Researcher: A lone glutamate sits among the largely nonpolar residues of this site on 3-hydroxylacyl-ACP dehydratase from Halodesulfovibrio.

The target sequence is MKEQASLYVPHQGAMLLVDTIVAHHDESGTVETTFTPDSMFADADGIIQPLVFVELLAQGFAALNGYTNVIQGAEEQKGFLVGVKDIRFYDTHPVTVGMKLTAKLKVDVRFDDFAMVHGSLSHGVTLLMDGTLKLYIPDSM

The starting nanobody is QVQLQESGGGLVQAGGSLRLSCAASGSISSKFFLTWYRQAPGKQREWVATMFYNGVTIYASSVEGRFTLSRDNAKNTVYLQMNSLKPEDTAVYYCNLIDERGNYWGQGTQVTVSS

Here is the predicted structure of the unmutated complex.
């Protein structure tokens, strides 16, 4: 499966961090991205700073959720990152432009208009970070 | 264009506190990331803490529980409250802002923590 993630999120231009949906399931999925040398998130040495990984996971879920809504004929939903839990950066190696990154997202629990979504970011088999996002998704009924 | 100005650095004894400020001038997008980095002489620049545009904050493990980000929207300023300072916190602290139009850096402010 290879769906262009930009079709399913409102982010555009330099703030768009996700490239492709490569797996989609009921409450989980996988997205991929590669940062280019002109990315505003890369420093002068081409190193991507860890702060951006949290936003990447959030956009990954937004893309997967947007894809779900399209295939089910449901209304568009806007999600808002409202918290994080247990974010861990493993510092295994620097992340540089040109590396293909894989983000795996899974809904752990939904309650009212909120969802707790676990995400992990990897390069190949190497885990770079993981944690849980708290998302507010009004009108998710 | 956004211009960033750090202030609040200085010399403090171990166990003390400082509050750094990062004031932004010019217009800022409603979506931004504001990050503090630090760099000690001869070391690589180290990520310290980030505030997301929606108010979510994340911290490096070395500072979590001791440092706190806050924002004054009226002054367009983000603060880094640094408590329980240690000699290893000695560094030049830089604020960085990324929004949809660019990636902006301040000039840095020196923090020195004596034993």

How is each mutant judged?

Modeller: Structures and outcomes alike are computed, not measured. Each mutant is compared with the template, the best design so far. Numbering is sequential along each chain, without an antibody scheme, and every edit is in the binder.

Researcher: What do K31H, F33L and N103T do?

Modeller: In CDR1, Lys31 grazes target His11, and Phe33 nestles against target Met15, Phe41, Leu51 and Glu55. CDR3's Asn103 hydrogen-bonds to the target's Met40 backbone. The mutant ranks worse, with no reliable pose. Leucine may underfill the ring's space, but the edits cannot be separated.

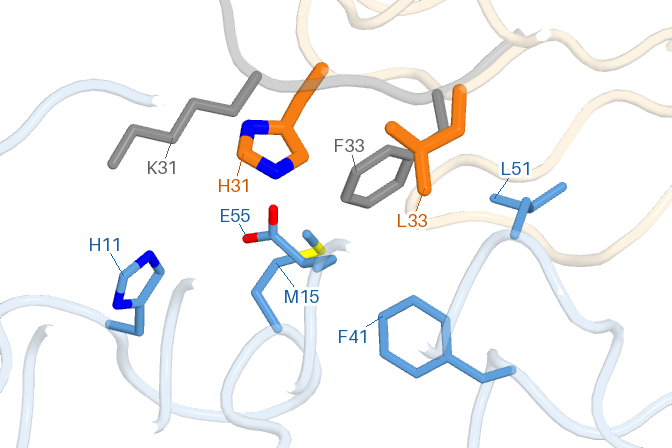
F33L and K31H near target His11, Met15 and Phe41, with old side chains gray, new ones orange and target residues blue. Throughout, dashed lines are the polar contacts of just the one model drawn; the text follows the consensus of the predictions, so the two can differ.

Researcher: And T50I, T57L and I58Y in CDR2?

Modeller: Thr50 rests on target Leu51, and Ile58 on target Val84, which Thr57 only brushes. This mutant comes out far behind in the prediction. Its placement is uncertain, so crowding by larger side chains is only a guess.

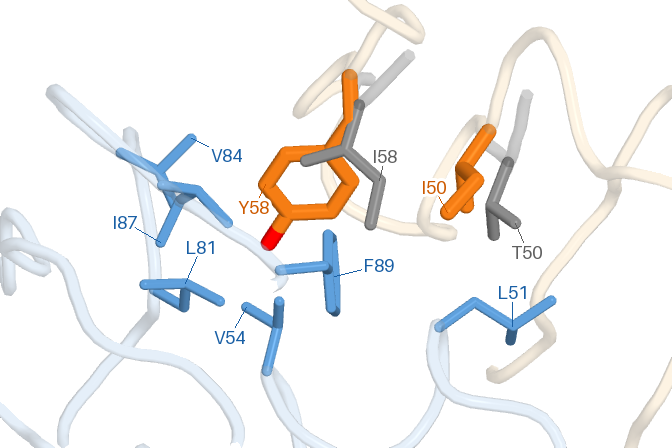
I58Y and T50I near target Leu51, Val54 and Val84.

Researcher: What about K31R, Y53R and N103D?

Modeller: Lys31 skims target His11, CDR2's Tyr53 skims target Glu55, and Asn103 bonds to the target's Met40 backbone. The predicted effect is strongly negative, and no dependable pose emerges. Aspartate cannot donate a hydrogen bond as asparagine can, which may contribute.

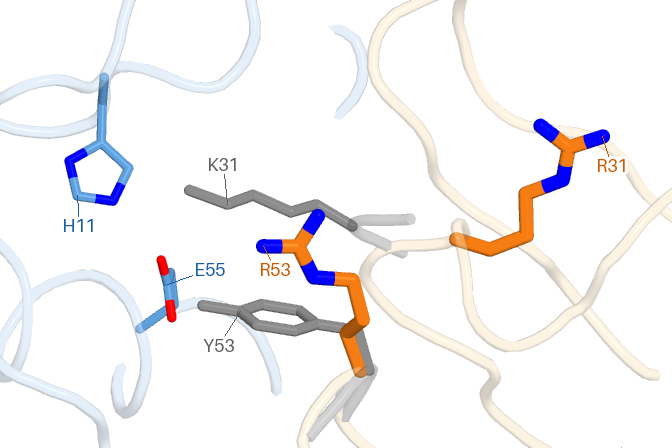
K31R and Y53R, laid onto the template's pose, near target His11 and Glu55.

Researcher: How do I58M and R101Y fare?

Modeller: Ile58 lies against target Val84, while CDR3's Arg101 hardly reaches target Met40. The pair is predicted to weaken binding greatly. No trustworthy pose explains why, though flexible methionine may fit less snugly than branched isoleucine.

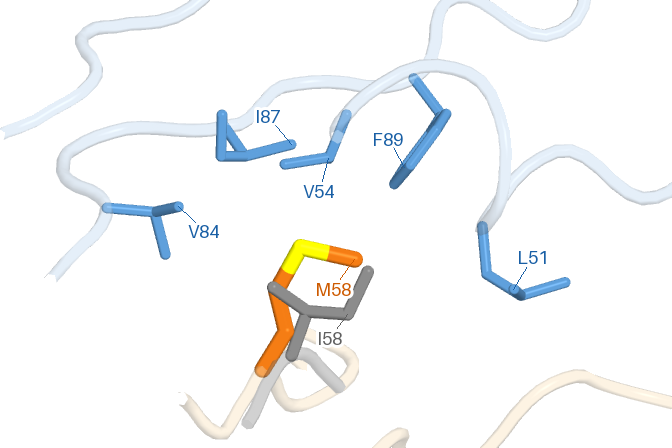
I58M near target Leu51, Val54 and Val84.

Researcher: What happens with K31F and F52Y?

Modeller: Lys31 lightly touches target His11, and CDR2's Phe52 covers target Val54 and Glu55. The mutant comes out behind in the prediction. Phe31 finds no lasting partner, while Tyr52 keeps Val54, loses Glu55 and hydrogen-bonds to the target's Leu51 backbone. Binder Phe32 gains target Met15, and binder Tyr37 bonds to target Gln49. The added bonds may not repay the cost of burying a hydroxyl.

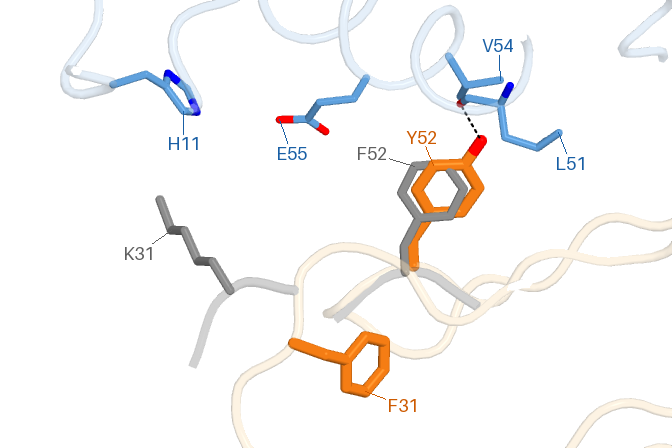
F52Y and K31F near target His11, Leu51, Val54 and Glu55.

Researcher: And V56L with E100Y?

Modeller: CDR2's Val56 sits on a target strand at Leu81, Val82 and Val84. CDR3's Glu100 brushes target Ala14, Met15 and Met40. This mutant ranks better and becomes the template. Leu56 contacts Leu81 and Val82, while Tyr100 just grazes Met40. Binder Tyr37 gains target Pro50 and a bond to the target's Leu51 backbone, and binder Phe52 trades target Val54 for Leu81. Binder Asn54 and Asn103 lose their bonds to the target backbone. Improved nonpolar packing may outweigh those losses, but neither edit earns credit alone.

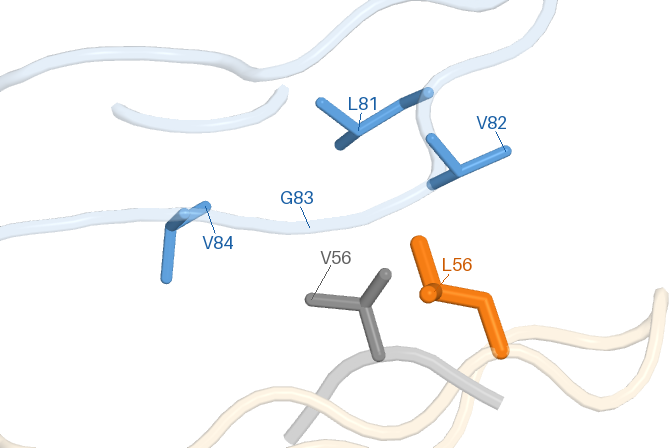
V56L near target Leu81, Val82, Gly83 and Val84.

Researcher: What do S30G, K31R and N54L do?

Modeller: In this template, none of the old residues touches the target consistently. Together the edits are predicted to strengthen binding, and all carry forward. Arg31 leans on target His11 and hydrogen-bonds to it, while CDR2's Leu54 meets target Phe80. Binder Trp47, Phe52 and Leu56 gain target Pro50, Val54 and Gly83, respectively, although Tyr37 loses its recent gains and Leu56 leaves Val82. The benefit plausibly comes from giving idle positions suitable partners, polar for arginine and aromatic for leucine.

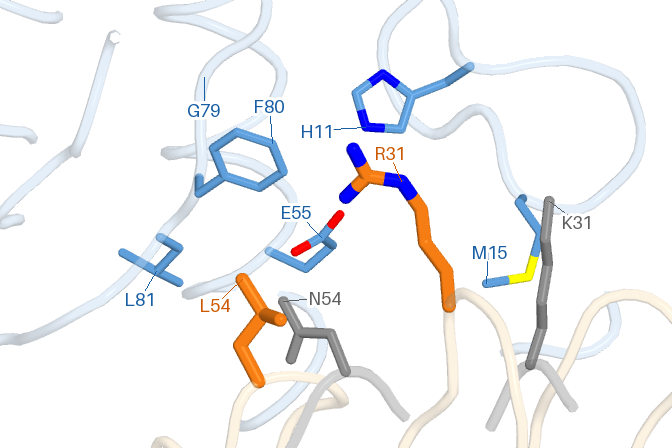
K31R and N54L near target His11, Phe80 and Leu81.

Researcher: What about F52Y with Y100A?

Modeller: Phe52 now spans target Val54, Glu55 and Leu81, and Tyr100 skims target Met15. The mutant ranks far worse. Tyr52 again bonds to the target's Leu51 backbone and keeps Val54, but loses Glu55 and Leu81. Ala100 still skims Met15. The lost ring packing is a likely cause, though shrinking residue 100 could also matter.

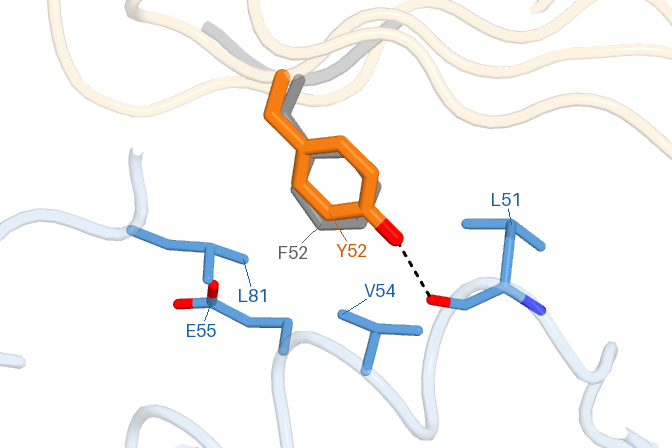
F52Y near target Leu51, Val54, Glu55 and Leu81.

Researcher: How do R31S and I98V compare?

Modeller: Arg31 holds target His11, and CDR3's Ile98 presses against target Met40 and Phe41. The predicted effect is large and negative. The pose is unresolved, but both replacements are shorter and may fail to reach those partners.

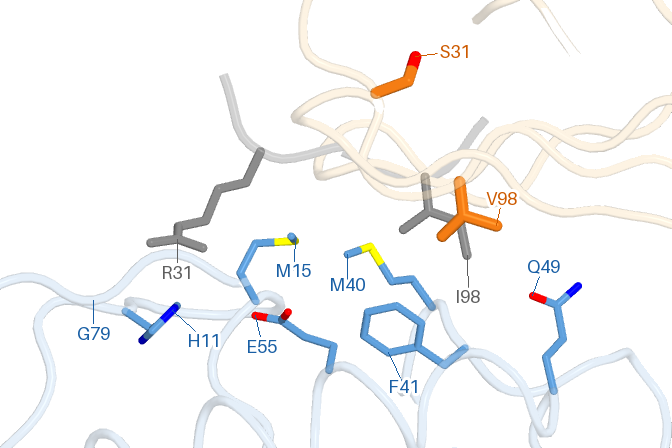
I98V and R31S near target His11, Met40 and Phe41.

Researcher: And R31F with F52Y?

Modeller: Arg31 bonds to target His11, while Phe52 covers target Val54, Glu55 and Leu81. This pair ranks worse. Phe31 makes no stable contact, and Tyr52 again exchanges Glu55 and Leu81 for the target's Leu51 backbone. Nearby packing shifts, with target Val84 passing from binder Leu56 to Ile58. Phenylalanine cannot replace arginine's hydrogen bond, which probably adds to the cost of lost packing.

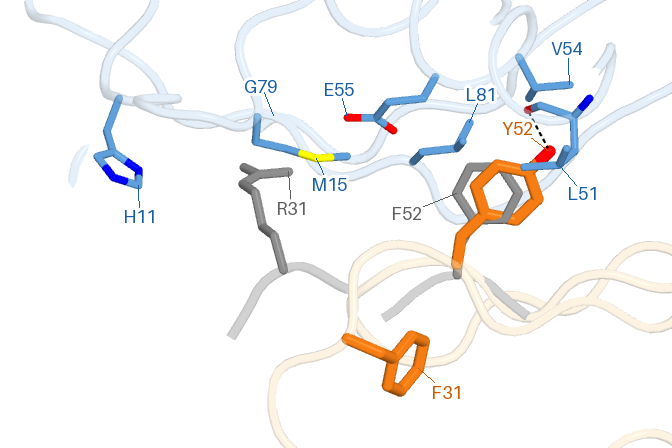
F52Y and R31F near target His11, Leu51 and Glu55.

Researcher: What happens with R31W, L54I and N103D?

Modeller: Arg31 engages target His11, Leu54 touches target Phe80, and Asn103 has regained its bond to the target's Met40 backbone in this template. The mutant falls far behind in the prediction, without a credible pose. Each edit might disrupt a separate anchor, so no single cause stands out.

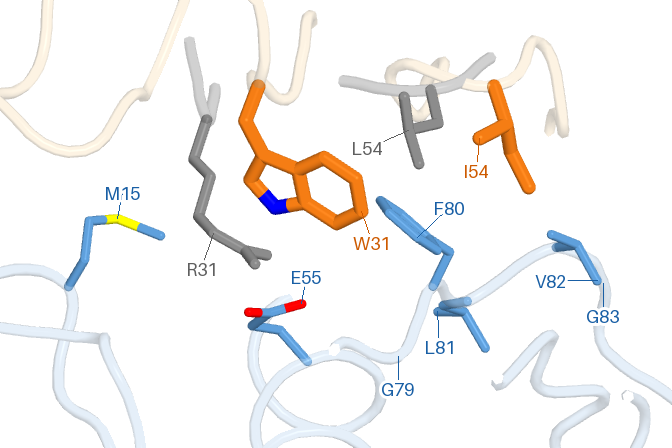
R31W and L54I near target Met15, Phe80 and Leu81.

Researcher: What do F33Y and I58L do?

Modeller: Phe33 sits among target Met15, Phe41, Leu51 and Glu55, while Ile58 now rests on the target helix at Leu51 and Val54. The edits are predicted to weaken binding. Tyr33 keeps the ring's contacts and adds a hydrogen bond to Glu55, and Leu58 swaps Leu51 for target Val84. The contacts offer no clear explanation, though stripping water from the hydroxyl and glutamate could be costly.

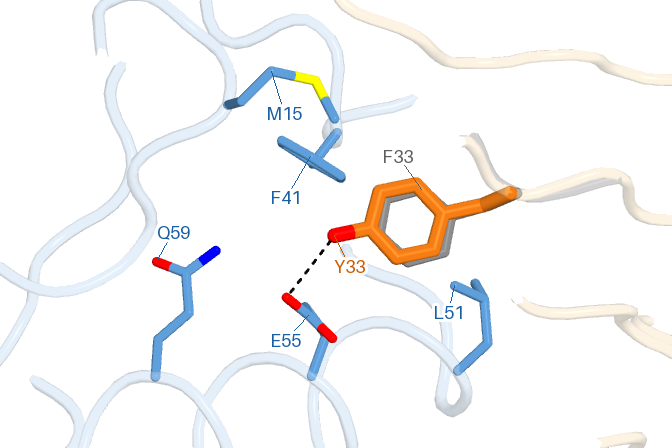
F33Y near target Met15, Phe41, Leu51 and Glu55.

Researcher: And T35E, F52V and Y100W?

Modeller: CDR1's Thr35 grazes target Leu51, Phe52 spans target Val54, Glu55 and Leu81, and Tyr100 brushes target Met15. The mutant ranks much worse and cannot be placed reliably. A charge beside nonpolar Leu51 and the loss of Phe52's ring are both plausible causes.

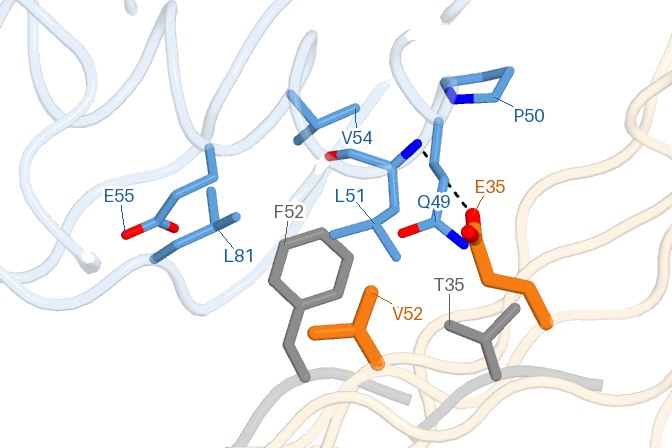
F52V and T35E near target Leu51, Val54 and Leu81.

Researcher: How do I58M, D99W and Y100M fare?

Modeller: Ile58 contacts target Leu51 and Val54. In CDR3, Asp99 skims target Met15 and Met40, and Tyr100 skims Met15. The predicted effect is sharply negative. Met58 trades Val54 for target Val84, while Trp99 and Met100 make only glancing contacts. Binder Phe33 loses Leu51, and framework Trp47 loses target Pro50 and Phe89, suggesting that the wider interface loosens.

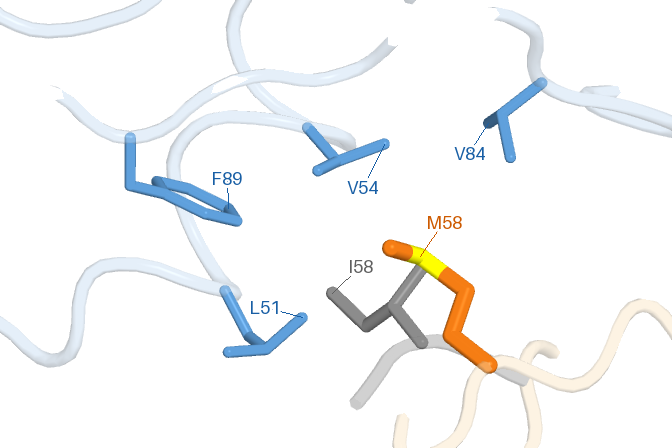
I58M near target Leu51, Val54, Val84 and Phe89.

Researcher: What about F52L with I98L?

Modeller: Phe52 lies over target Val54, Glu55 and Leu81, and Ile98 against target Met40 and Phe41. This mutant comes out far behind in the prediction, with no convincing pose. Both positions stay nonpolar, so shape probably matters at one or both.

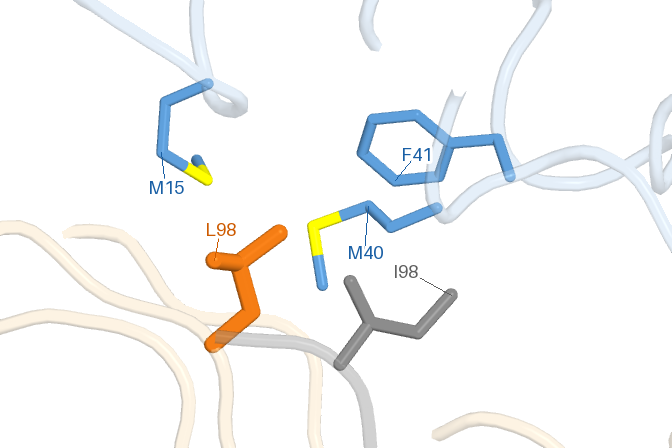
I98L near target Met15, Met40 and Phe41.

Researcher: Which design is best overall?

Modeller: The template carrying S30G, K31R, N54L, V56L and E100Y ranks far better than the start, with moderate confidence in its predicted interface.

Its sequence is QVQLQESGGGLVQAGGSLRLSCAASGSISGRFFLTWYRQAPGKQREWVATMFYLGLTIYASSVEGRFTLSRDNAKNTVYLQMNSLKPEDTAVYYCNLIDYRGNYWGQGTQVTVSS

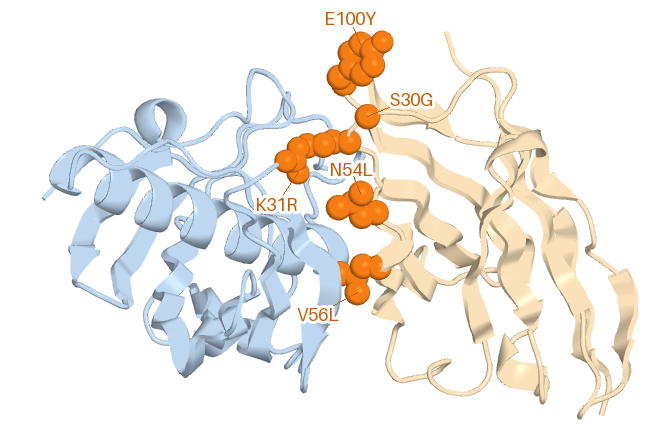
The final complex, with the target pale blue, the binder pale orange and side chains that differ from the start as orange spheres.

Researcher: What does this target want from a binder?

Modeller: The predictions favor a closely fitted nonpolar surface. Binder Phe33 and Phe52 both lie against target Glu55, with Phe33 reaching Met15, Phe41 and Leu51, and Phe52 reaching Val54 and Leu81. Binder Leu54 and Leu56 cover the target strand from Phe80 to Val84. Isoleucine suits binder position 58, against target Leu51 and Val54, and position 98, against target Met40 and Phe41. Binder Tyr37, Trp47 and Thr50 add packing from target Gln49 to Leu51. The favored polar anchors are binder Arg31 on target His11 and binder Asn103 on the target's Met40 backbone.

The predictions disfavor mutants that add a hydroxyl to either phenylalanine, shrink those residues, reshape the isoleucines or replace the polar anchors. An extra hydrogen bond does not guarantee a better rank. Because the edits always come in groups, each preference for a single position remains an inference.